# Side-chain swaps in a nanobody against a bacterial nucleotidyltransferase domain protein

The target is a bacterial polymerase beta nucleotidyltransferase domain-containing protein.

Target sequence: MICTIAGNIFPKGTELWAYGSRIKGTSHDGSDLDLVIKSQEKSPDAIDNLINFKEKLQSSNIPILIQVLDWEHIPKSFQDNIKQQYEVLCSVTEN

Starting nanobody sequence: DVQLVESGGGLVQPGGSLRLSCAASESGFSRYYWAWYRQGPGEQRELVAVILSDGKTFYADSVKGRFTISRDNAKNMVYLLMSNLRPEDTAVYYCNRLNGGPWGQGTQVTVSS

The predicted pose of the binder on its target:
């Protein structure tokens, strides 16, 4: 569901990285899912794509809050923090 | 819908301090990540500080060590304590959910000798 929606919105080569409590093993069933959208190239459409993605997630039946951020629009120190522990949830591919 | 009201701005001399406040009318305030942004004359809006729902904070390099973001979940408030202000900090300051949508009017901070 999440990866299918992302594939319809973000350019090819975009990765969705999961981080935070669900990756660190400190989560519970009601924990938010923390995602960051990391595209290969800077895009003037990045924030519009992020808004569209959030809207599609909100209209879905996903029972948890999904916090979605754009990699290029967070502080470098936050980027460095995420790099310490993350998983690639999906990659937008040509196939 | 989210309503955001920034306040606390003003004219201050270099080296001075200000504390900005943001009132957010939003259910679920405590679950969201909050941020302060600023936009100087003729510039793009830039991210200044972030505070996560667990209280972790992150800052732009240009303000690290001088600015402190905080939140009060009981009052739905976000704060920015600005110290050792410089002329380069002159901007309209906005709060929002991190990478969020609609913007308030902002609050003007002017640092001038």
């Amino acid at each position: 569901m999440i990866c299918t929606i992302a594939g319809n919105i973000f350019p090819k080569g975009t990765e969705l990285w999961a981080y935070g409590s669900r990756i660190k093993g400190t989560s519970h069933d009601g924990s938010d899912l923390d995602l960051v959208i990391k595209s290969q190239e800077k895009s003037p459409d990045a924030i519009d794509n992020l808004i569209n993605f959030k809207e599609k997630l909100q209209s879905s039946n996903i029972p948890i809050l999904i916090q979605v951020l754009d990699w290029e629009h967070i502080p470098k120190s936050f980027q460095d923090n995420i790099k310490q522990q993350y998983e690639v949830l999906c990659s937008v591919t040509e196939n | 819908d989210v309503q955001l009201v920034e306040s606390g701005g003003g004219l201050v001399q270099p080296g001075g301090s200000l504390r900005l406040s943001c009132a957010a009318s939003e259910s679920g305030f405590s679950r969201y990540y909050w941020a302060w942004y600023r936009q100087g004359p003729g510039e793009q809006r830039e991210l200044v500080a972030v505070i996560l729902s667990d209280g972790k904070t992150f800052y732009a390099d240009s303000v690290k060590g001088r600015f402190t973001i905080s939140r009060d979940n009981a009052k739905n408030m976000v704060y920015l304590l600005m110290s050792n202000l410089r002329p380069e900090d002159t901007a309209v300051y906005y709060c929002n959910r991190l990478n969020g949508g609609p913007w308030g009017q902002g609050t003007q901070v002017t640092v001038s000798s």

All structures and outcomes here are computed predictions, and none has been tested experimentally.

## Tyr33 to His

The binder's Tyr33, in CDR1, hydrogen-bonds to target Asp34 and rests against Gln67. With His here, the modelled interface improves. His33 keeps both contacts, adds packing against Asp34 and gains a backbone hydrogen bond with Gln67, perhaps because the smaller ring lets the loop settle closer. This variant becomes the parent sequence.

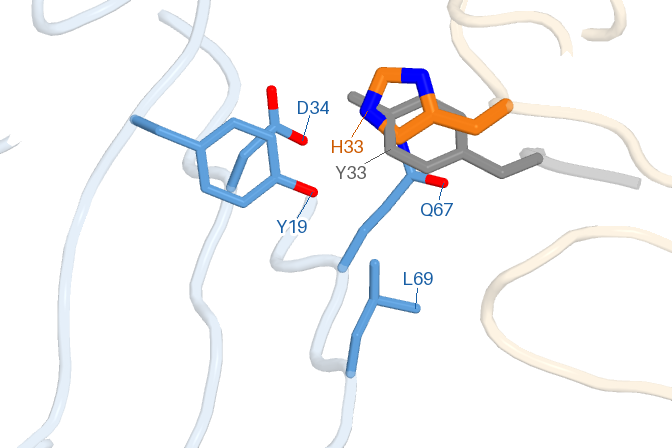
Tyr33 to His near target Asp34 and Gln67, with the old side chain gray, the new one orange and target residues blue. The close-ups each come from a single predicted structure, whose polar contacts are dashed; the text follows the consensus of the predictions, so the two can differ.

## Lys56 to Gln

In CDR2, Lys56 lies near another positive charge, target Lys24. Swapping it for Gln is predicted to be neutral. Gln56 removes the like-charge pairing and hydrogen-bonds to target Asn81, apparently too little to matter alone. The parent sequence stays.

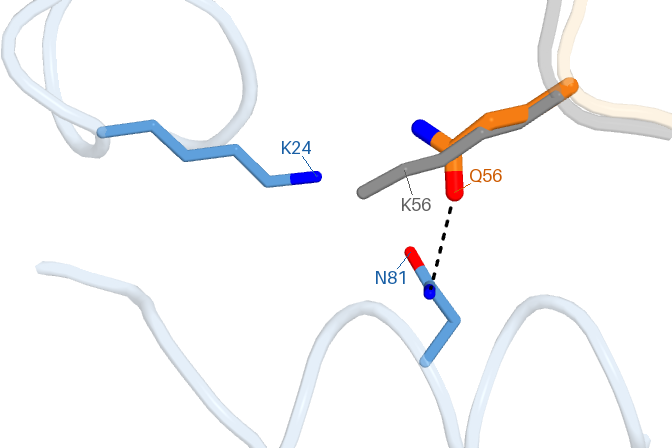
Lys56 to Gln beside target Lys24 and Asn81.

## Val50 to Phe

Val50 of CDR2 touches target Pro75. The Phe variant comes out behind in the prediction and is dropped. The ring reaches target Phe78 as well as Pro75, so the contacts do not explain the loss, though its bulk may fit poorly.

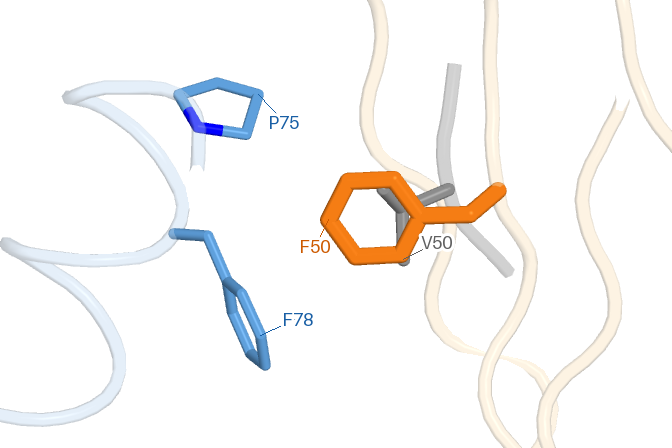
Val50 to Phe with target Pro75 and Phe78.

## Gly28 to Ser and Lys56 to Gln

Gly28 in CDR1 has no stable contact with the target, while Lys56 neighbors target Lys24. Together the swaps give a better predicted binder, and both enter the parent sequence. Gln56 again bonds to target Asn81, and Ser28 makes no lasting contact. Since Gln56 alone is neutral, Ser28 seems to matter, by itself or in combination, possibly through loop shape.

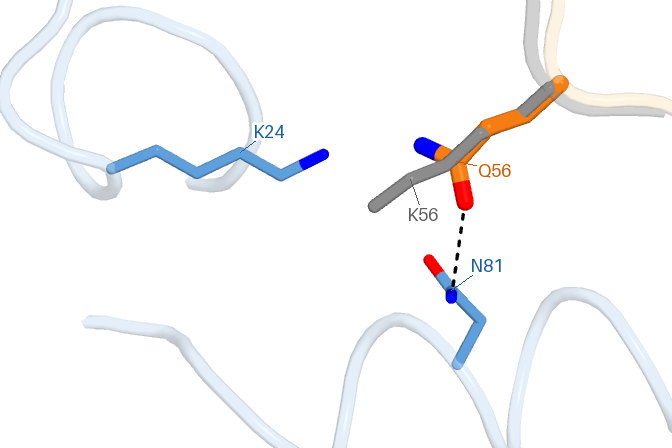
The Lys56 to Gln swap of this pair, with target Lys24 and Asn81.

## Phe58 to Leu

The CDR2 residue Phe58 lies against Ser77, Phe78 and Asn81 on a target helix. With Leu, the modelled interface deteriorates sharply, so Phe stays. The nanobody can no longer be placed reliably, suggesting that this helix needs a broad ring more than hydrophobicity alone.

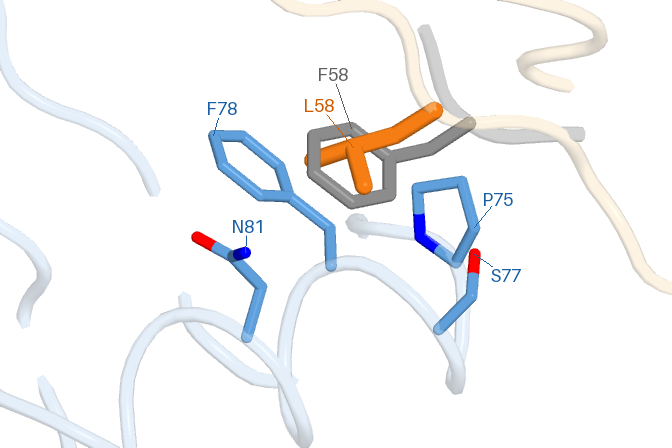
Phe58 to Leu among target Pro75, Ser77, Phe78 and Asn81.

## Arg31 to Leu, Tyr32 to Leu and Asn99 to Thr

In CDR1, Arg31 forms a salt bridge with target Asp32, and both Arg31 and Tyr32 contact target Leu65 and Gln67. Asn99 in CDR3 touches target Gln67 and makes backbone-mediated hydrogen bonds with Lys54 and Val68.

The combination is predicted to be strongly deleterious and is discarded. Leu31 keeps only a backbone bond to target Gln67, while Leu32 and Thr99 merely graze the surface. The lost salt bridge and hydrogen bonds are plausible causes, but their effects cannot be separated here.

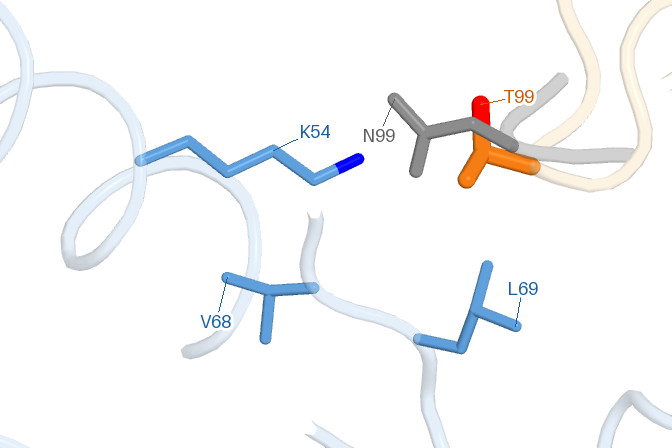
Asn99 to Thr near target Lys54, Val68 and Leu69, with the old binder superimposed on the new pose.

## Phe58 to Gly

This swap removes the binder ring that covers target Ser77, Phe78 and Asn81. The variant is a far poorer predicted binder and is set aside. As with Leu, no dependable binding arrangement emerges, which supports an anchoring role for the ring.

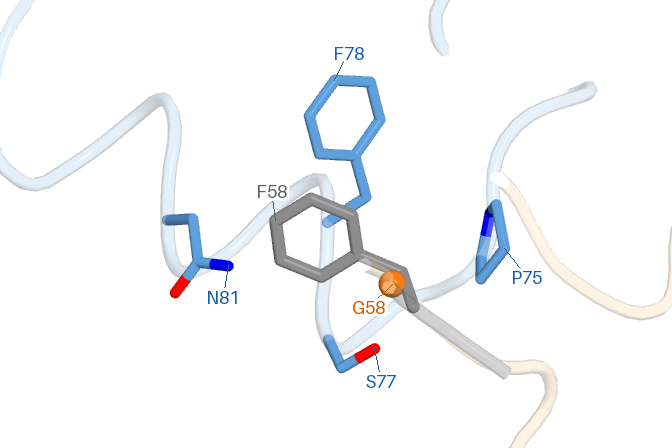
Phe58 to Gly with target Pro75, Ser77, Phe78 and Asn81.

## Leu52 to Arg

Leu52 in CDR2 leans on target Phe78. Arg comes out behind in the prediction, so Leu remains. Arg52 still touches Phe78 and hydrogen-bonds to target Asn81, but brings positive charge near target Lys24. Binder Asn99 also loses its contacts with target Gln67 and Val68, so repulsion may be shifting the nanobody.

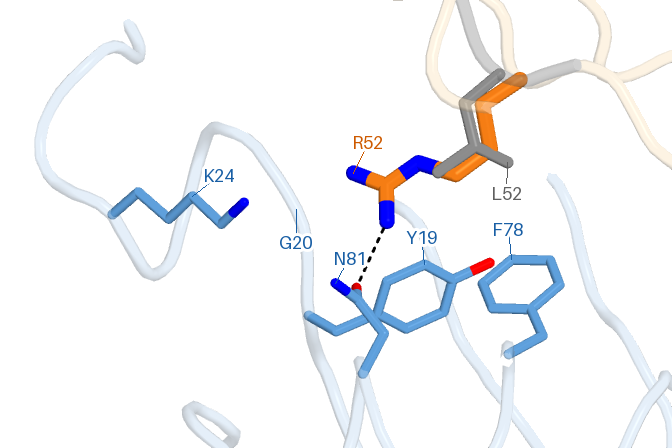
Leu52 to Arg near target Lys24, Phe78 and Asn81.

## Phe58 to Tyr, Leu98 to Ile and Asn99 to Asp

Binder Phe58 meets the helix around target Phe78. In CDR3, Leu98 touches target Leu69, and Asn99 engages target Lys54, Gln67 and Val68. The modelled interface deteriorates, and none of the swaps is kept.

Tyr58 hydrogen-bonds to target Asn81 while binder Gln56 loses that bond, and Ile98 contacts target Leu69 and Phe78. Asp99 makes only glancing contacts. Its lost hydrogen bonds may outweigh the gains, although no swap is isolated.

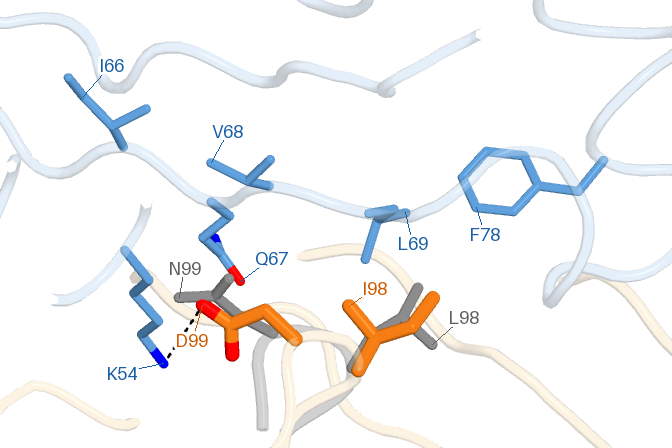
Asn99 to Asp and Leu98 to Ile near target Lys54, Gln67, Val68, Leu69 and Phe78.

## Tyr32 to Gln, His33 to Lys and Tyr59 to Gly

Binder Tyr32 rests on target Leu65 and Gln67, His33 bonds to target Asp34 and Gln67, and Tyr59 in CDR2 brushes target Pro75 and Ser77. This variant falls far behind in the prediction and is dropped.

Lys33 gains a salt bridge with target Asp34, and Gly59 a backbone bond with target Ser77. However, Gln32 disengages, and binder Asp54 and Gln56 lose their respective links to target Lys24 and Asn81. The new bonds apparently cannot offset these scattered losses.

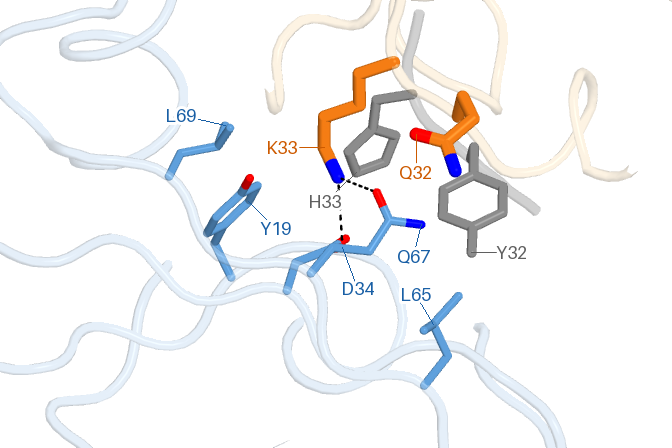
His33 to Lys and Tyr32 to Gln near target Asp34, Leu65 and Gln67.

## Arg31 to Asn

Binder Arg31 pairs with target Asp32, lies along Leu65 and shares a backbone bond with Gln67. Asn is predicted to be deleterious, so Arg stays. Only the backbone bond survives, and binder Asp54 loses its salt bridge to target Lys24. Arginine's charge and length probably both contribute.

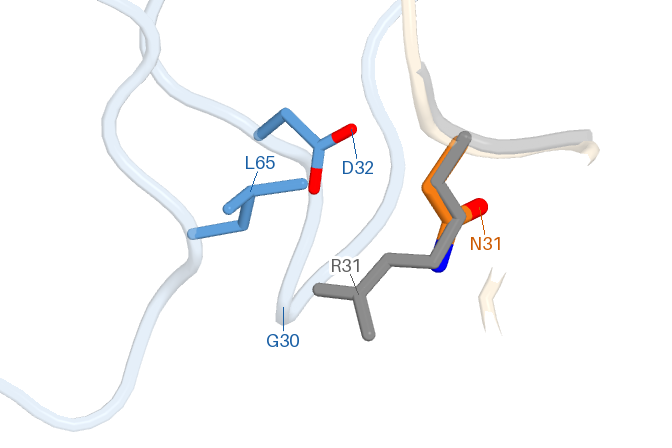
Arg31 to Asn with target Gly30, Asp32 and Leu65.

## Asn99 to Leu

Binder Asn99 hydrogen-bonds to the backbone of target Val68 and also contacts Gln67 and Lys54. Leu makes a poorer predicted binder and is not retained. It keeps just the backbone bond with Lys54. Because Leu is close to Asn in size, the missing polar amide is the likely cause.

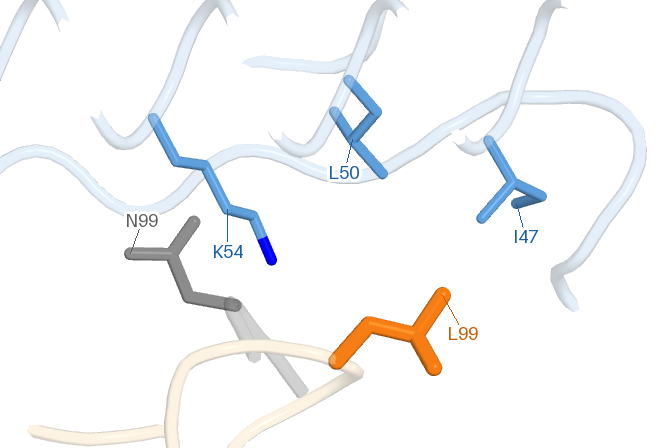
Asn99 to Leu near target Ile47, Leu50 and Lys54, with the old binder overlaid on the new pose.

## Tyr32 to Ser and Asn99 to Phe

Binder Tyr32 covers target Leu65 and Gln67, while Asn99 bonds to target Lys54 and Val68. The modelled interface deteriorates greatly, and the parent sequence stands. Ser32 scarcely reaches Gln67. Phe99 nestles against target Leu50, Leu69, His73 and Ile74 but lacks the Val68 bond. Either loss could outweigh the added packing.

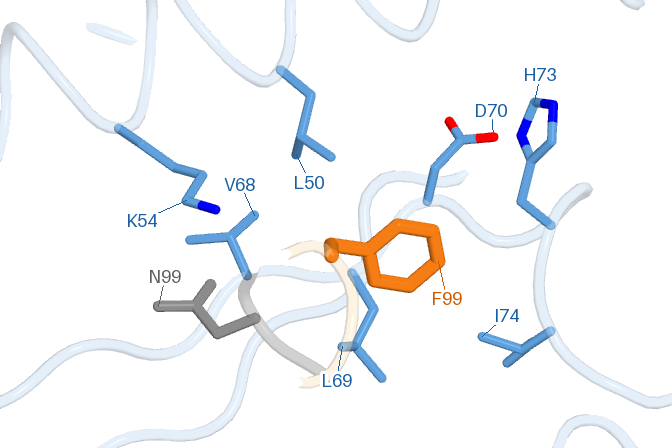
Asn99 to Phe among target Leu50, Lys54, Leu69, His73 and Ile74.

## Leu52 to Pro and Phe58 to Arg

Both of these binder residues contact target Phe78. Replacing them is predicted to be highly deleterious, and both swaps are discarded. The placement is too uncertain to assign contacts. Losing the ring could suffice, as with Leu58 and Gly58, though proline may also distort CDR2.

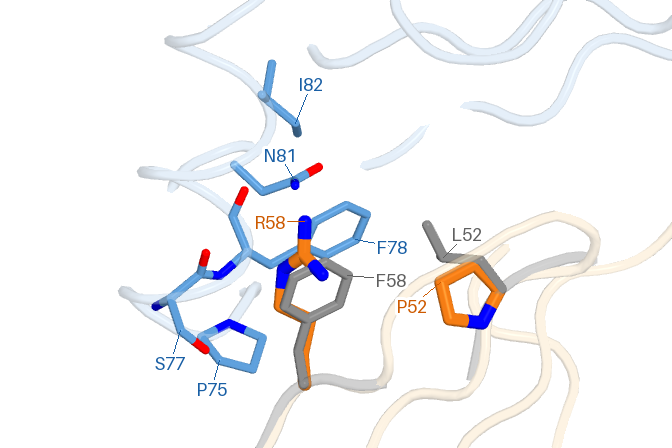
Phe58 to Arg and Leu52 to Pro near target Ser77, Phe78 and Asn81, with the variant superimposed on the earlier pose.

## Tyr32 to Leu, Leu98 to Pro and Asn99 to Gln

Binder Tyr32 contacts target Leu65 and Gln67, Leu98 meets target Leu69, and Asn99 engages target Lys54, Gln67 and Val68. The variant comes out ahead in the prediction and becomes the parent sequence.

Leu32 and Pro98 preserve their predecessors' contacts. Gln99 keeps the Lys54 bond, lies against target Leu50, Leu69, Asp70 and His73, and hydrogen-bonds to the backbone of Asp70 and His73. A longer amide may suit this site, and proline may stiffen CDR3, but the credit belongs to the set.

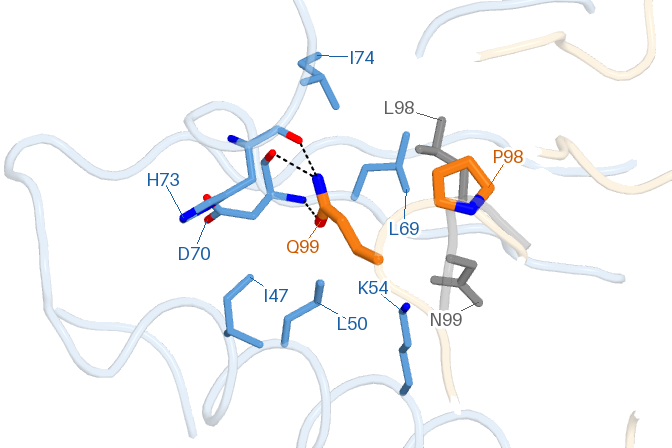
Asn99 to Gln and Leu98 to Pro near target Leu50, Leu69, Asp70 and His73, with the old binder overlaid on the new pose.

## Gly100 to Ser

Gly100 in CDR3 only skims target Lys54. Ser is predicted to be beneficial and is kept. It hydrogen-bonds to Lys54, probably because its small hydroxyl side chain offers a partner without crowding.

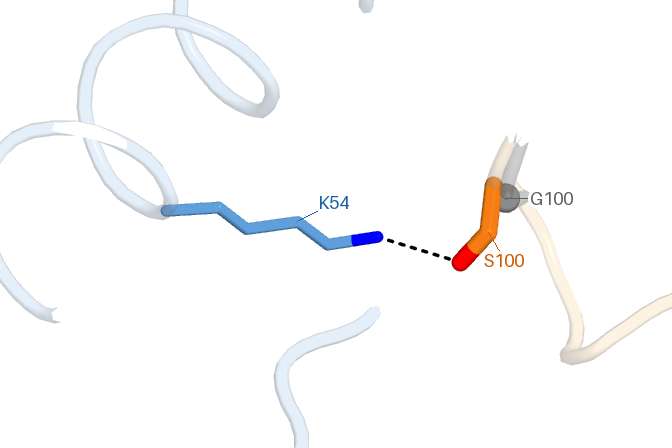
Gly100 to Ser beside target Lys54.

## The final design and what the target favors

The best design carries Gly28 to Ser, Tyr32 to Leu, Tyr33 to His, Lys56 to Gln, Leu98 to Pro, Asn99 to Gln and Gly100 to Ser. It is a far better predicted binder than the starting nanobody, with a confidently modelled interface.

Final sequence: DVQLVESGGGLVQPGGSLRLSCAASESSFSRLHWAWYRQGPGEQRELVAVILSDGQTFYADSVKGRFTISRDNAKNMVYLLMSNLRPEDTAVYYCNRPQSGPWGQGTQVTVSS

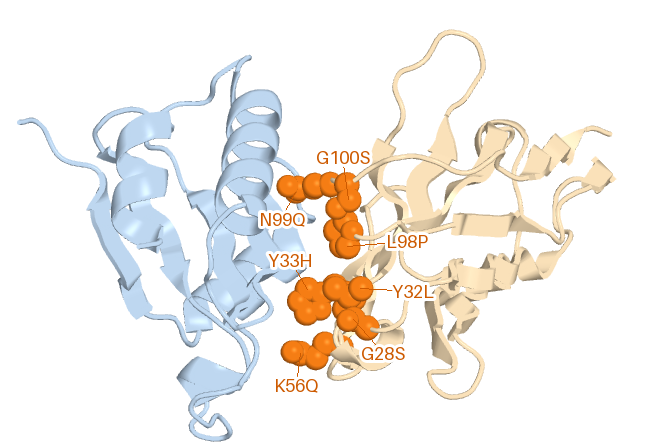
The final complex, with the target pale blue, the binder pale orange and side chains that differ from the start as orange spheres.

In CDR2, the predictions favor an aromatic Phe58 against the helix bearing target Phe78, supported by a hydrophobic Leu52 and a compact Val50. In CDR1, they favor a long, positive Arg31 for target Asp32 and a hydrogen-bonding His33 for target Asp34. Position 32 appears to need enough nonpolar surface, from Tyr or Leu, to cover target Leu65.

In CDR3, they favor a neutral amide at position 99 that bonds to the target's backbone, with Gln doing best in the company of Leu32 and Pro98. Position 98 supplies a nonpolar contact with target Leu69, and a small, polar Ser100 suits target Lys54.

The predictions argue against removing the ring at binder position 58, giving up Arg31 or the amide at 99, putting a bulky ring at 50, or introducing positive charge at 52, near target Lys24.